The target was a DUF2958 domain-containing protein from Pseudomonadota.

Target sequence: MLLLTKEILKKLPPIYTNCEKENNQIKVIVKFFLPGSSASWYATEYDPVEKLFFGFANLGDDEMAELGYFSLEELKSIRHPSISSLKVERDKFWNSNTSLDDVINFRKR

Starting minibinder sequence: GLSPEEESAEELLARLRRKLSNAIAKAVFRLHARIRKPDVTLRELDLIEAILEILYEIAVSPAAFAGIERALKRVEERREEVRRGRGGSQ

Backbone model:
């Protein structure tokens, strides 16, 4: 599965576009997840030169979930620890109008 | 463990830690945006570096440390670019 389609790339603003916005003004454009786990990555912006996202990563423990950077190459490299054929996928049903505030407060997953 | 109406001391501390971590991540993100500006000055880069070092002292997660280290590396690269005269005069 492609993690980034042309449609998603068009929606993703350049990295740092949202740096002065409040979280309720920021849209989570795409969600990635690892099947067989609760790990999810929520991207608000992307730098296609460095292949670097900014967003929210929840690696399966809500208490440790946090805003930060993650790269396309990191997502492509991730495998389920027990089932190595399971790779990170893009959530095809994600609503790109979901606010970052809703995601970081666990109102939307 | 407590009822939905009650937040344990542990739950409160975890919530505050997450808020702090997210605030640090946003601060680092904003500083990184400033490092990239064509008009950044050596004085600004020195101030950003000092702020990043303070954030490093209070960070509590591997992702926060990694983000700050990334930003510090960018400060040094950017300082060299500015010294070469791309954005500086002196």
């Amino acid at each position: 599965m492609l993690l980034l389609t042309k449609e998603i790339l068009k929606k993703l603003p350049p990295i740092y576009t949202n740096c002065e916005k409040e979280n309720n003004q920021i849209k989570v454009i795409v969600k990635f997840f690892l099947p067989g786990s609760s790990a999810s990555w929520y991207a608000t912006e992307y730098d296609p030169v460095e292949k670097l996202f900014f967003g929210f990563a929840n690696l399966g423990d809500d208490e440790m979930a946090e805003l930060g950077y993650f790269s396309l190459e990191e997502l492509k490299s991730i495998r389920h620890p027990s089932i190595s054929s399971l790779k990170v996928e893009r959530d095809k049903f994600w609503n790109s109008n979901t606010s970052l505030d809703d995601v970081i407060n666990f109102r939307k997953r | 463990g407590l009822s939905p109406e009650e937040e344990s001391a542990e739950e409160l501390l975890a919530r505050l830690r997450r808020k702090l971590s997210n605030a640090i991540a946003k601060a680092v993100f904003r500083l990184h945006a400033r490092i990239r500006k064509p008009d950044v000055t050596l004085r600004e880069l020195d101030l950003i570096e000092a702020i990043l070092e303070i954030l490093y002292e209070i960070a509590v997660s591997p992702a926060a440390f990694a983000g700050i280290e990334r930003a510090l590396k960018r400060v040094e690269e950017r300082r060299e670019e500015v010294r070469r005269g791309r954005g500086g005069s002196q």

All structures and outcomes described here were computed rather than measured, and real binding may differ.

## Mutant 1

Binder lysine 19 was changed to alanine and phenylalanine 29 to methionine. Lys19 had no stable target contact, whereas Phe29 lay against target Ile15, Tyr16, Cys19, Glu45, Phe54 and Tyr69. As a result of these changes, predicted affinity was lost, and the starting design remained the current lead. Ala19 made no contact, and Met29 missed Glu45 and Tyr69, suggesting that a flexible chain filled this site less well than a ring.

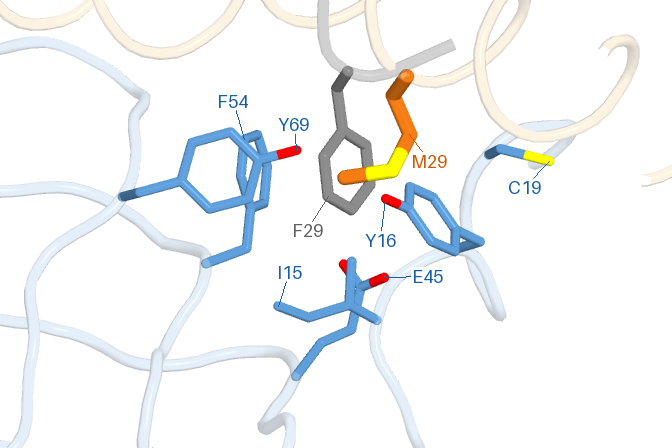
Phenylalanine 29 to methionine near target Tyr16, Glu45 and Tyr69, with the old side chain gray, the new one orange and target residues blue. Here and below, any dashes link polar atoms that lie close in one sampled model; the description keeps to bonds found in a majority of the models.

## Mutant 2

Binder arginine 18, which touched target Glu63 and Phe106, was changed to leucine, again with phenylalanine 29 to methionine. When these changes were introduced, predicted binding declined sharply. The binder could not be placed reliably. Because Met29 had cost less in mutant 1, losing the positive charge beside Glu63 may have added to the damage.

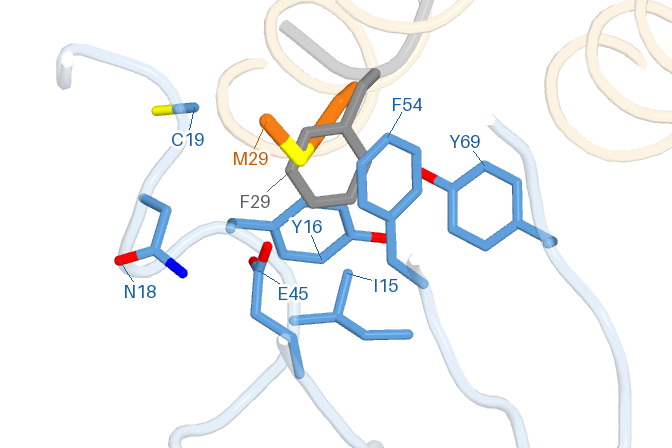
Phenylalanine 29 to methionine near target Tyr16, Cys19 and Phe54.

## Mutant 3

Binder serine 61 was changed to glutamate and alanine 63 to proline. The loop residue Ser61 had hydrogen-bonded to target Glu66, which Ala63 also touched from helix 3. The pair greatly weakened the predicted interaction. No dependable binding arrangement emerged; repulsion from Glu66 or proline's lack of a backbone NH could have contributed.

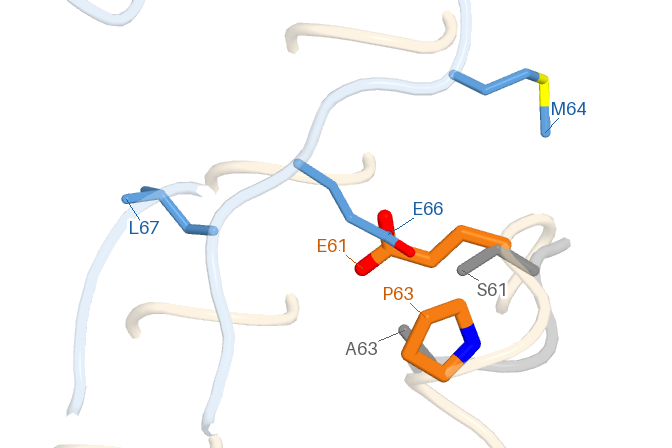
Serine 61 to glutamate and alanine 63 to proline, overlaid on the earlier pose near target Glu66.

## Mutant 4

Binder histidine 32, which rested on target Tyr16, was changed to methionine, and glycine 67, which had no stable contact, to alanine. For this mutant, the predicted strength of binding grew, and it became the current lead. Met32 stayed on Tyr16, while Ala67 reached target Tyr69. Methionine may have suited the aromatic surface, and alanine may have steadied helix 3 while adding contact, but their contributions were not separated.

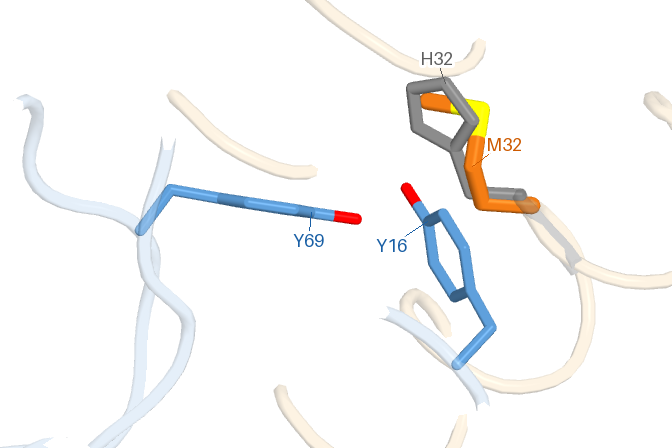
Histidine 32 to methionine near target Tyr16 and Tyr69.

## Mutant 5

Binder arginine 17, which only grazed target Glu63 and Met64, was changed to isoleucine, and phenylalanine 29, in the site lined by target Tyr16 and Phe54, to leucine. Upon these changes, the modelled complex formed far less readily. Ile17 made no stable contact, and Leu29 kept only target Tyr16, Cys19 and Phe54, probably underfilling the site. Binder Arg18 also lost a salt bridge to target Glu63, and binder Arg70 left target Leu52.

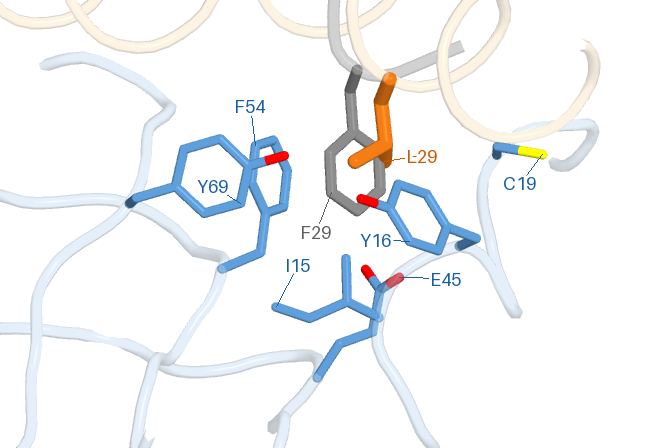
Phenylalanine 29 to leucine near target Ile15, Tyr16, Phe54 and Tyr69.

## Mutant 6

Binder alanine 63 was changed to tyrosine and alanine 67 to valine. Ala63 had touched target Glu66 and bonded to it through the backbone, while Ala67 met target Tyr69. Checked in silico, the mutant looked like a major downgrade. Its placement was uncertain. Tyrosine may have crowded Glu66, and β-branched valine is less suited to helices than alanine.

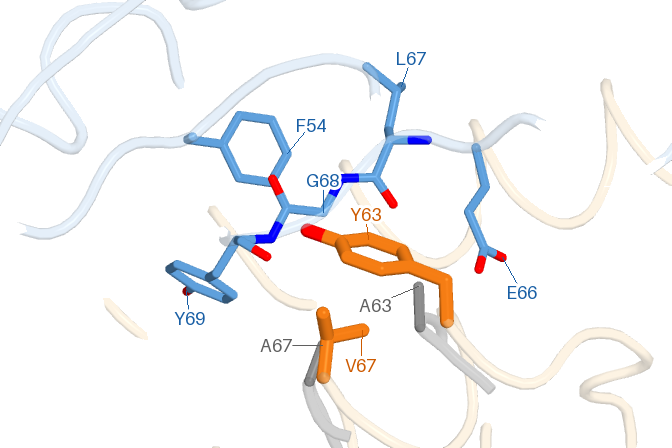
Alanine 63 to tyrosine and alanine 67 to valine, overlaid on the earlier pose near target Glu66 and Tyr69.

## Mutant 7

Binder alanine 25, against target Leu67, was changed to tyrosine, and alanine 33, against target Tyr16 and Cys19, to phenylalanine. As a result, much of the predicted affinity was lost. No convincing complex was obtained, perhaps because helix 1 lay too close to the target to admit one or both rings.

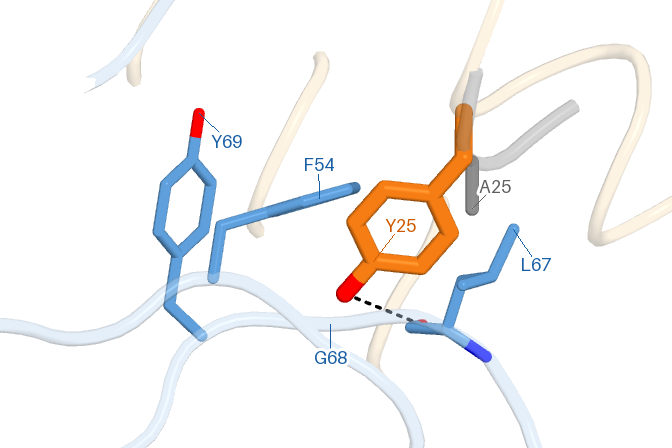
Alanine 25 to tyrosine near target Phe54, Leu67 and Tyr69.

## Mutant 8

Binder alanine 25, on target Leu67, was changed to methionine, and arginine 30, which touched target Cys19 and hydrogen-bonded to its backbone, to aspartate. When these entered the current lead, predicted binding declined steeply. The binder's position was unresolved. Methionine may have been too large, and aspartate could not donate arginine's hydrogen bond and would have placed negative charge near target Glu20.

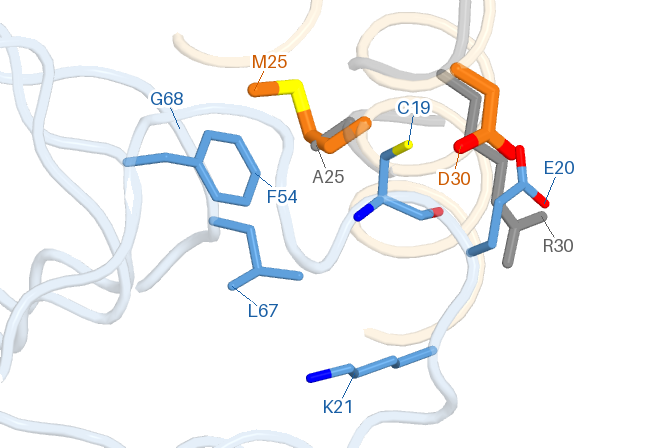
Alanine 25 to methionine and arginine 30 to aspartate, overlaid on the earlier pose near target Cys19, Glu20 and Leu67.

## Mutant 9

Binder arginine 17, at the fringe of target Glu63 and Met64, was changed to glutamate, and phenylalanine 29, on target Tyr16 and its neighbors, to methionine. Together they severely weakened the predicted interaction, leaving no reliable pose. The drop exceeded that of mutant 1, so charge reversal near this acidic patch may have compounded the loss of the ring.

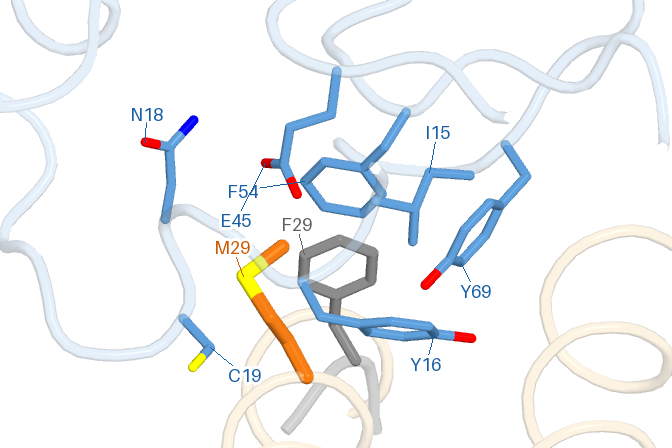
Phenylalanine 29 to methionine near target Tyr16, Glu45 and Phe54.

## Mutant 10

Binder arginine 18, which touched target Phe106 and formed a salt bridge with Glu63, was changed to tryptophan, and phenylalanine 29, beside target Glu45 and Tyr69, to tyrosine. For this mutant, the predicted strength of binding shrank greatly.

Trp18 met target Phe56, Glu63, Ile104 and Phe106 and bonded to the Ala65 backbone. Tyr29 hydrogen-bonded to target Glu45 but left Ile15 and Tyr69. The salt bridge disappeared, as did the contacts of binder Asn22 with target Leu67 and binder Ala67 with target Tyr69. The larger rings may have shifted the binder, offsetting their new contacts.

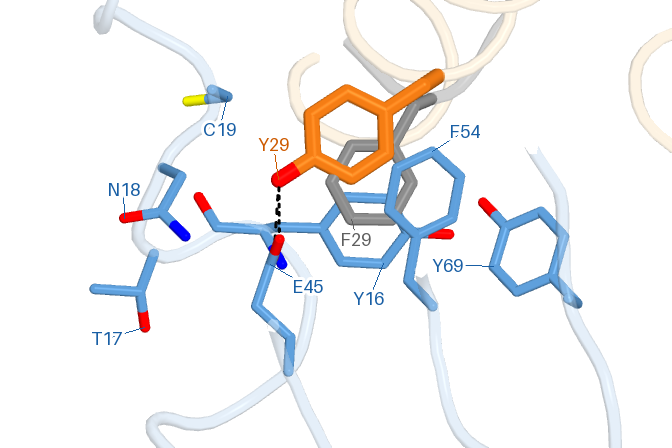
Phenylalanine 29 to tyrosine near target Tyr16, Asn18 and Glu45.

## Mutant 11

Binder arginine 18, paired with target Glu63, was changed to isoleucine, and phenylalanine 29, against target Tyr16 and Phe54, to valine. Upon these changes, the complex was predicted to form much less readily. No trustworthy pose was found, plausibly because isoleucine could not form the salt bridge and valine was too short for its site.

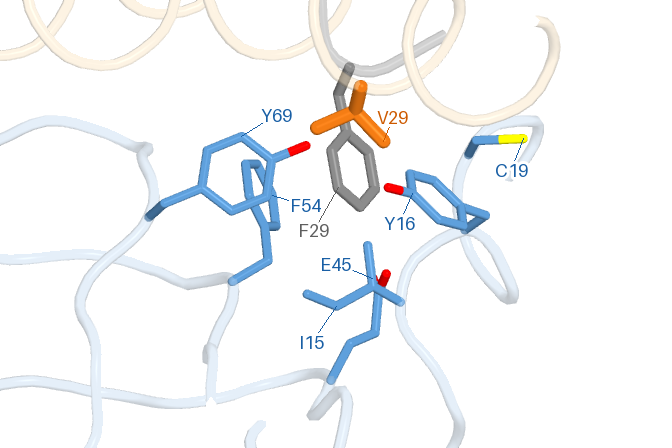
Phenylalanine 29 to valine near target Tyr16, Phe54 and Tyr69.

## Mutant 12

Binder asparagine 22, which touched target Leu67 and hydrogen-bonded to its backbone, was changed to phenylalanine, and phenylalanine 29, bordered by target Glu45 and Tyr69, to histidine. Checked in silico, the mutant looked like an upgrade, and it became the current lead.

Phe22 lay against hydrophobic target Phe56, Leu67 and Ile104. His29 kept the old ring's contacts except Ile15 and added hydrogen bonds to Glu45 and Tyr69. Binder Arg18 traded its salt bridge for a bond to the target Ile104 backbone, binder Arg30 reached target Glu20, and binder Arg36 paired with target Asp47. Each ring appeared to match the polarity of its surroundings, although neither was tested alone.

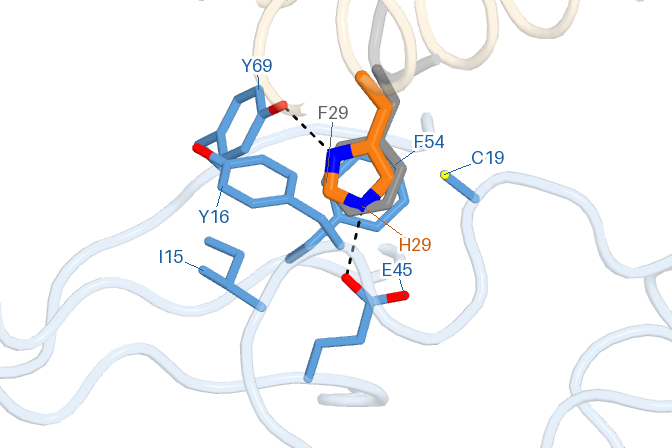
Phenylalanine 29 to histidine near target Tyr16, Glu45 and Tyr69.

## Mutant 13

Binder alanine 33, on target Tyr16, was changed to valine, and arginine 70, on target Leu52 and Tyr69, to asparagine. As a result, predicted affinity fell. Val33 added target Cys19, but the shorter Asn70 made no stable contact. Binder His29 lost packing against target Glu45, and binder Arg74 lost a salt bridge to target Glu50, suggesting that both helices had been disturbed.

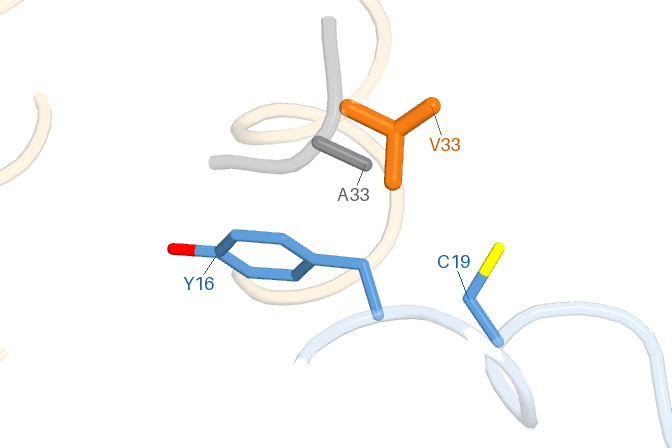
Alanine 33 to valine near target Tyr16 and Cys19.

## Mutant 14

Binder serine 21 was changed to arginine and serine 61 to lysine; both serines had hydrogen-bonded to target Glu66. When these changes were introduced, predicted binding declined. Arg21 bonded instead to the backbone of target Asp62 and Ala65, and Lys61 to that of Glu63 while brushing Glu66. The binder's contacts with target Phe106, Asp47 and Leu52 were lost. Despite their complementary charge, the long side chains seemed to overshoot Glu66.

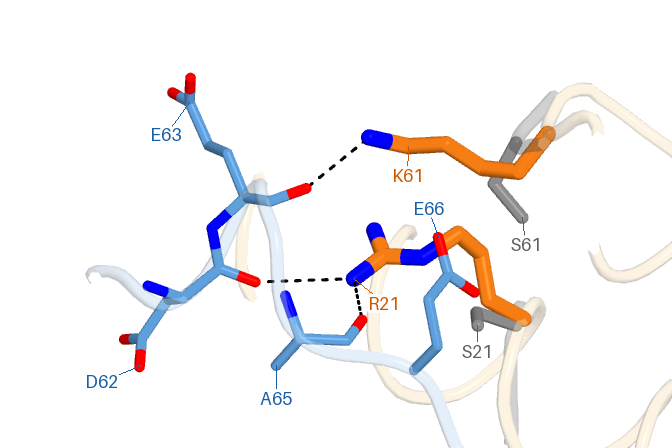
Serine 21 to arginine and serine 61 to lysine near target Asp62, Glu63, Ala65 and Glu66.

## Mutant 15

Binder arginine 30, which bonded to the target Cys19 backbone and paired with Glu20, was changed to lysine, and alanine 67, on target Tyr69, also to lysine. The pair left the predicted interaction about the same, and the current lead was kept. Lys30 retained the salt bridge but not the backbone bond. Lys67 paired with target Glu66, bonded to the Leu67 backbone and touched Gly68 and Tyr69, while binder Ala63 left Glu66. Gains and losses may have cancelled.

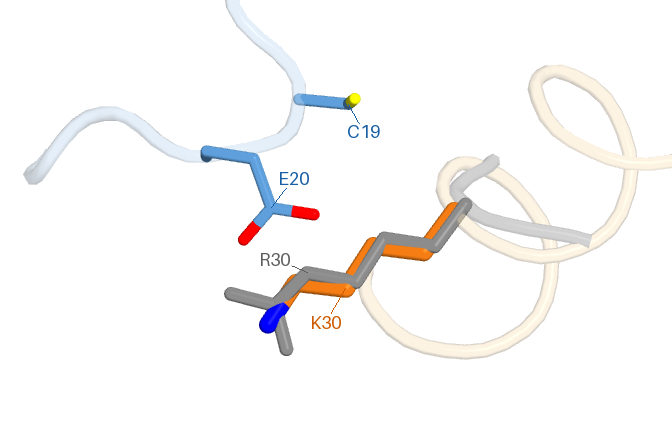
Arginine 30 to lysine near target Cys19 and Glu20.

## Mutant 16

Binder valine 28, which scarcely reached target Tyr69, was changed to phenylalanine, and alanine 63, on target Glu66, to histidine. For this mutant, the predicted strength of binding shrank. Phe28 met Tyr69, but binder Ala67 left it, His63 had no stable contact, and binder Ser21 and Ser61 both released Glu66. Added bulk probably disrupted this closely fitted region.

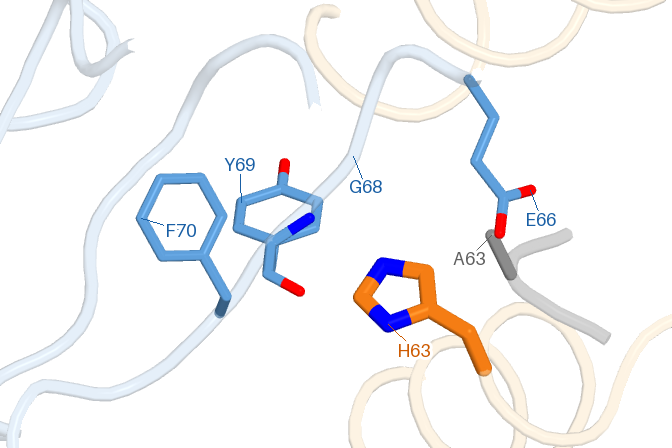
Alanine 63 to histidine near target Glu66, Gly68 and Tyr69.

## Mutant 17

Binder methionine 32 was changed to glutamine and alanine 33 to isoleucine; both had rested on target Tyr16. Upon these changes, the modelled complex formed far less readily. Both still touched Tyr16, and Ile33 added target Cys19. However, binder His29 lost packing on target Glu45, binder Arg30 lost packing on target Glu20, and the salt bridge to target Asp47 broke. Similar losses around Val33 suggested that bulk here displaced helix 1, though the more polar Gln32 may also have mattered.

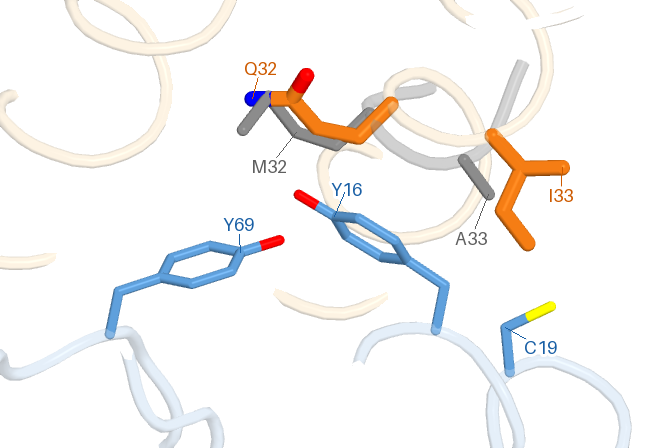
Methionine 32 to glutamine and alanine 33 to isoleucine near target Tyr16, Cys19 and Tyr69.

## Final design and target preferences

Mutant 12 was the best design, with a confidently modelled interface and far better predicted binding than the start. It carried asparagine 22 to phenylalanine, phenylalanine 29 to histidine, histidine 32 to methionine and glycine 67 to alanine.

Final sequence: GLSPEEESAEELLARLRRKLSFAIAKAVHRLMARIRKPDVTLRELDLIEAILEILYEIAVSPAAFAAIERALKRVEERREEVRRGRGGSQ

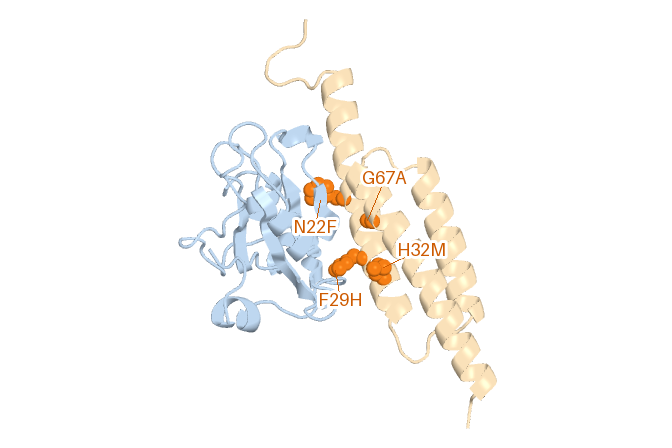
The final complex, with the target pale blue, the binder pale orange and side chains that differ from the start as orange spheres.

Because changes came in pairs, preferences at single positions remained inferences. The predictions favored a compact ring at binder position 29, with histidine bonding to target Glu45 and Tyr69, and a hydrophobic ring at 22 against target Phe56, Leu67 and Ile104. They also favored binder Met32 on target Tyr16, alanine at closely fitted binder positions 25, 33 and 63, and serines at 21 and 61 for target Glu66. Binder position 67 accepted alanine or lysine beside target Tyr69.

Around this core, the favored design kept arginine at 18 and 70 for reach, and at 30, 36 and 74 opposite target Glu20, Asp47 and Glu50, with lysine tolerated at 30. The predictions argued against aliphatic residues or tyrosine at 29, bulk at 25, 33 or 63, replacing the two serines or Arg17 and Arg18, and acidic residues facing the target's glutamates.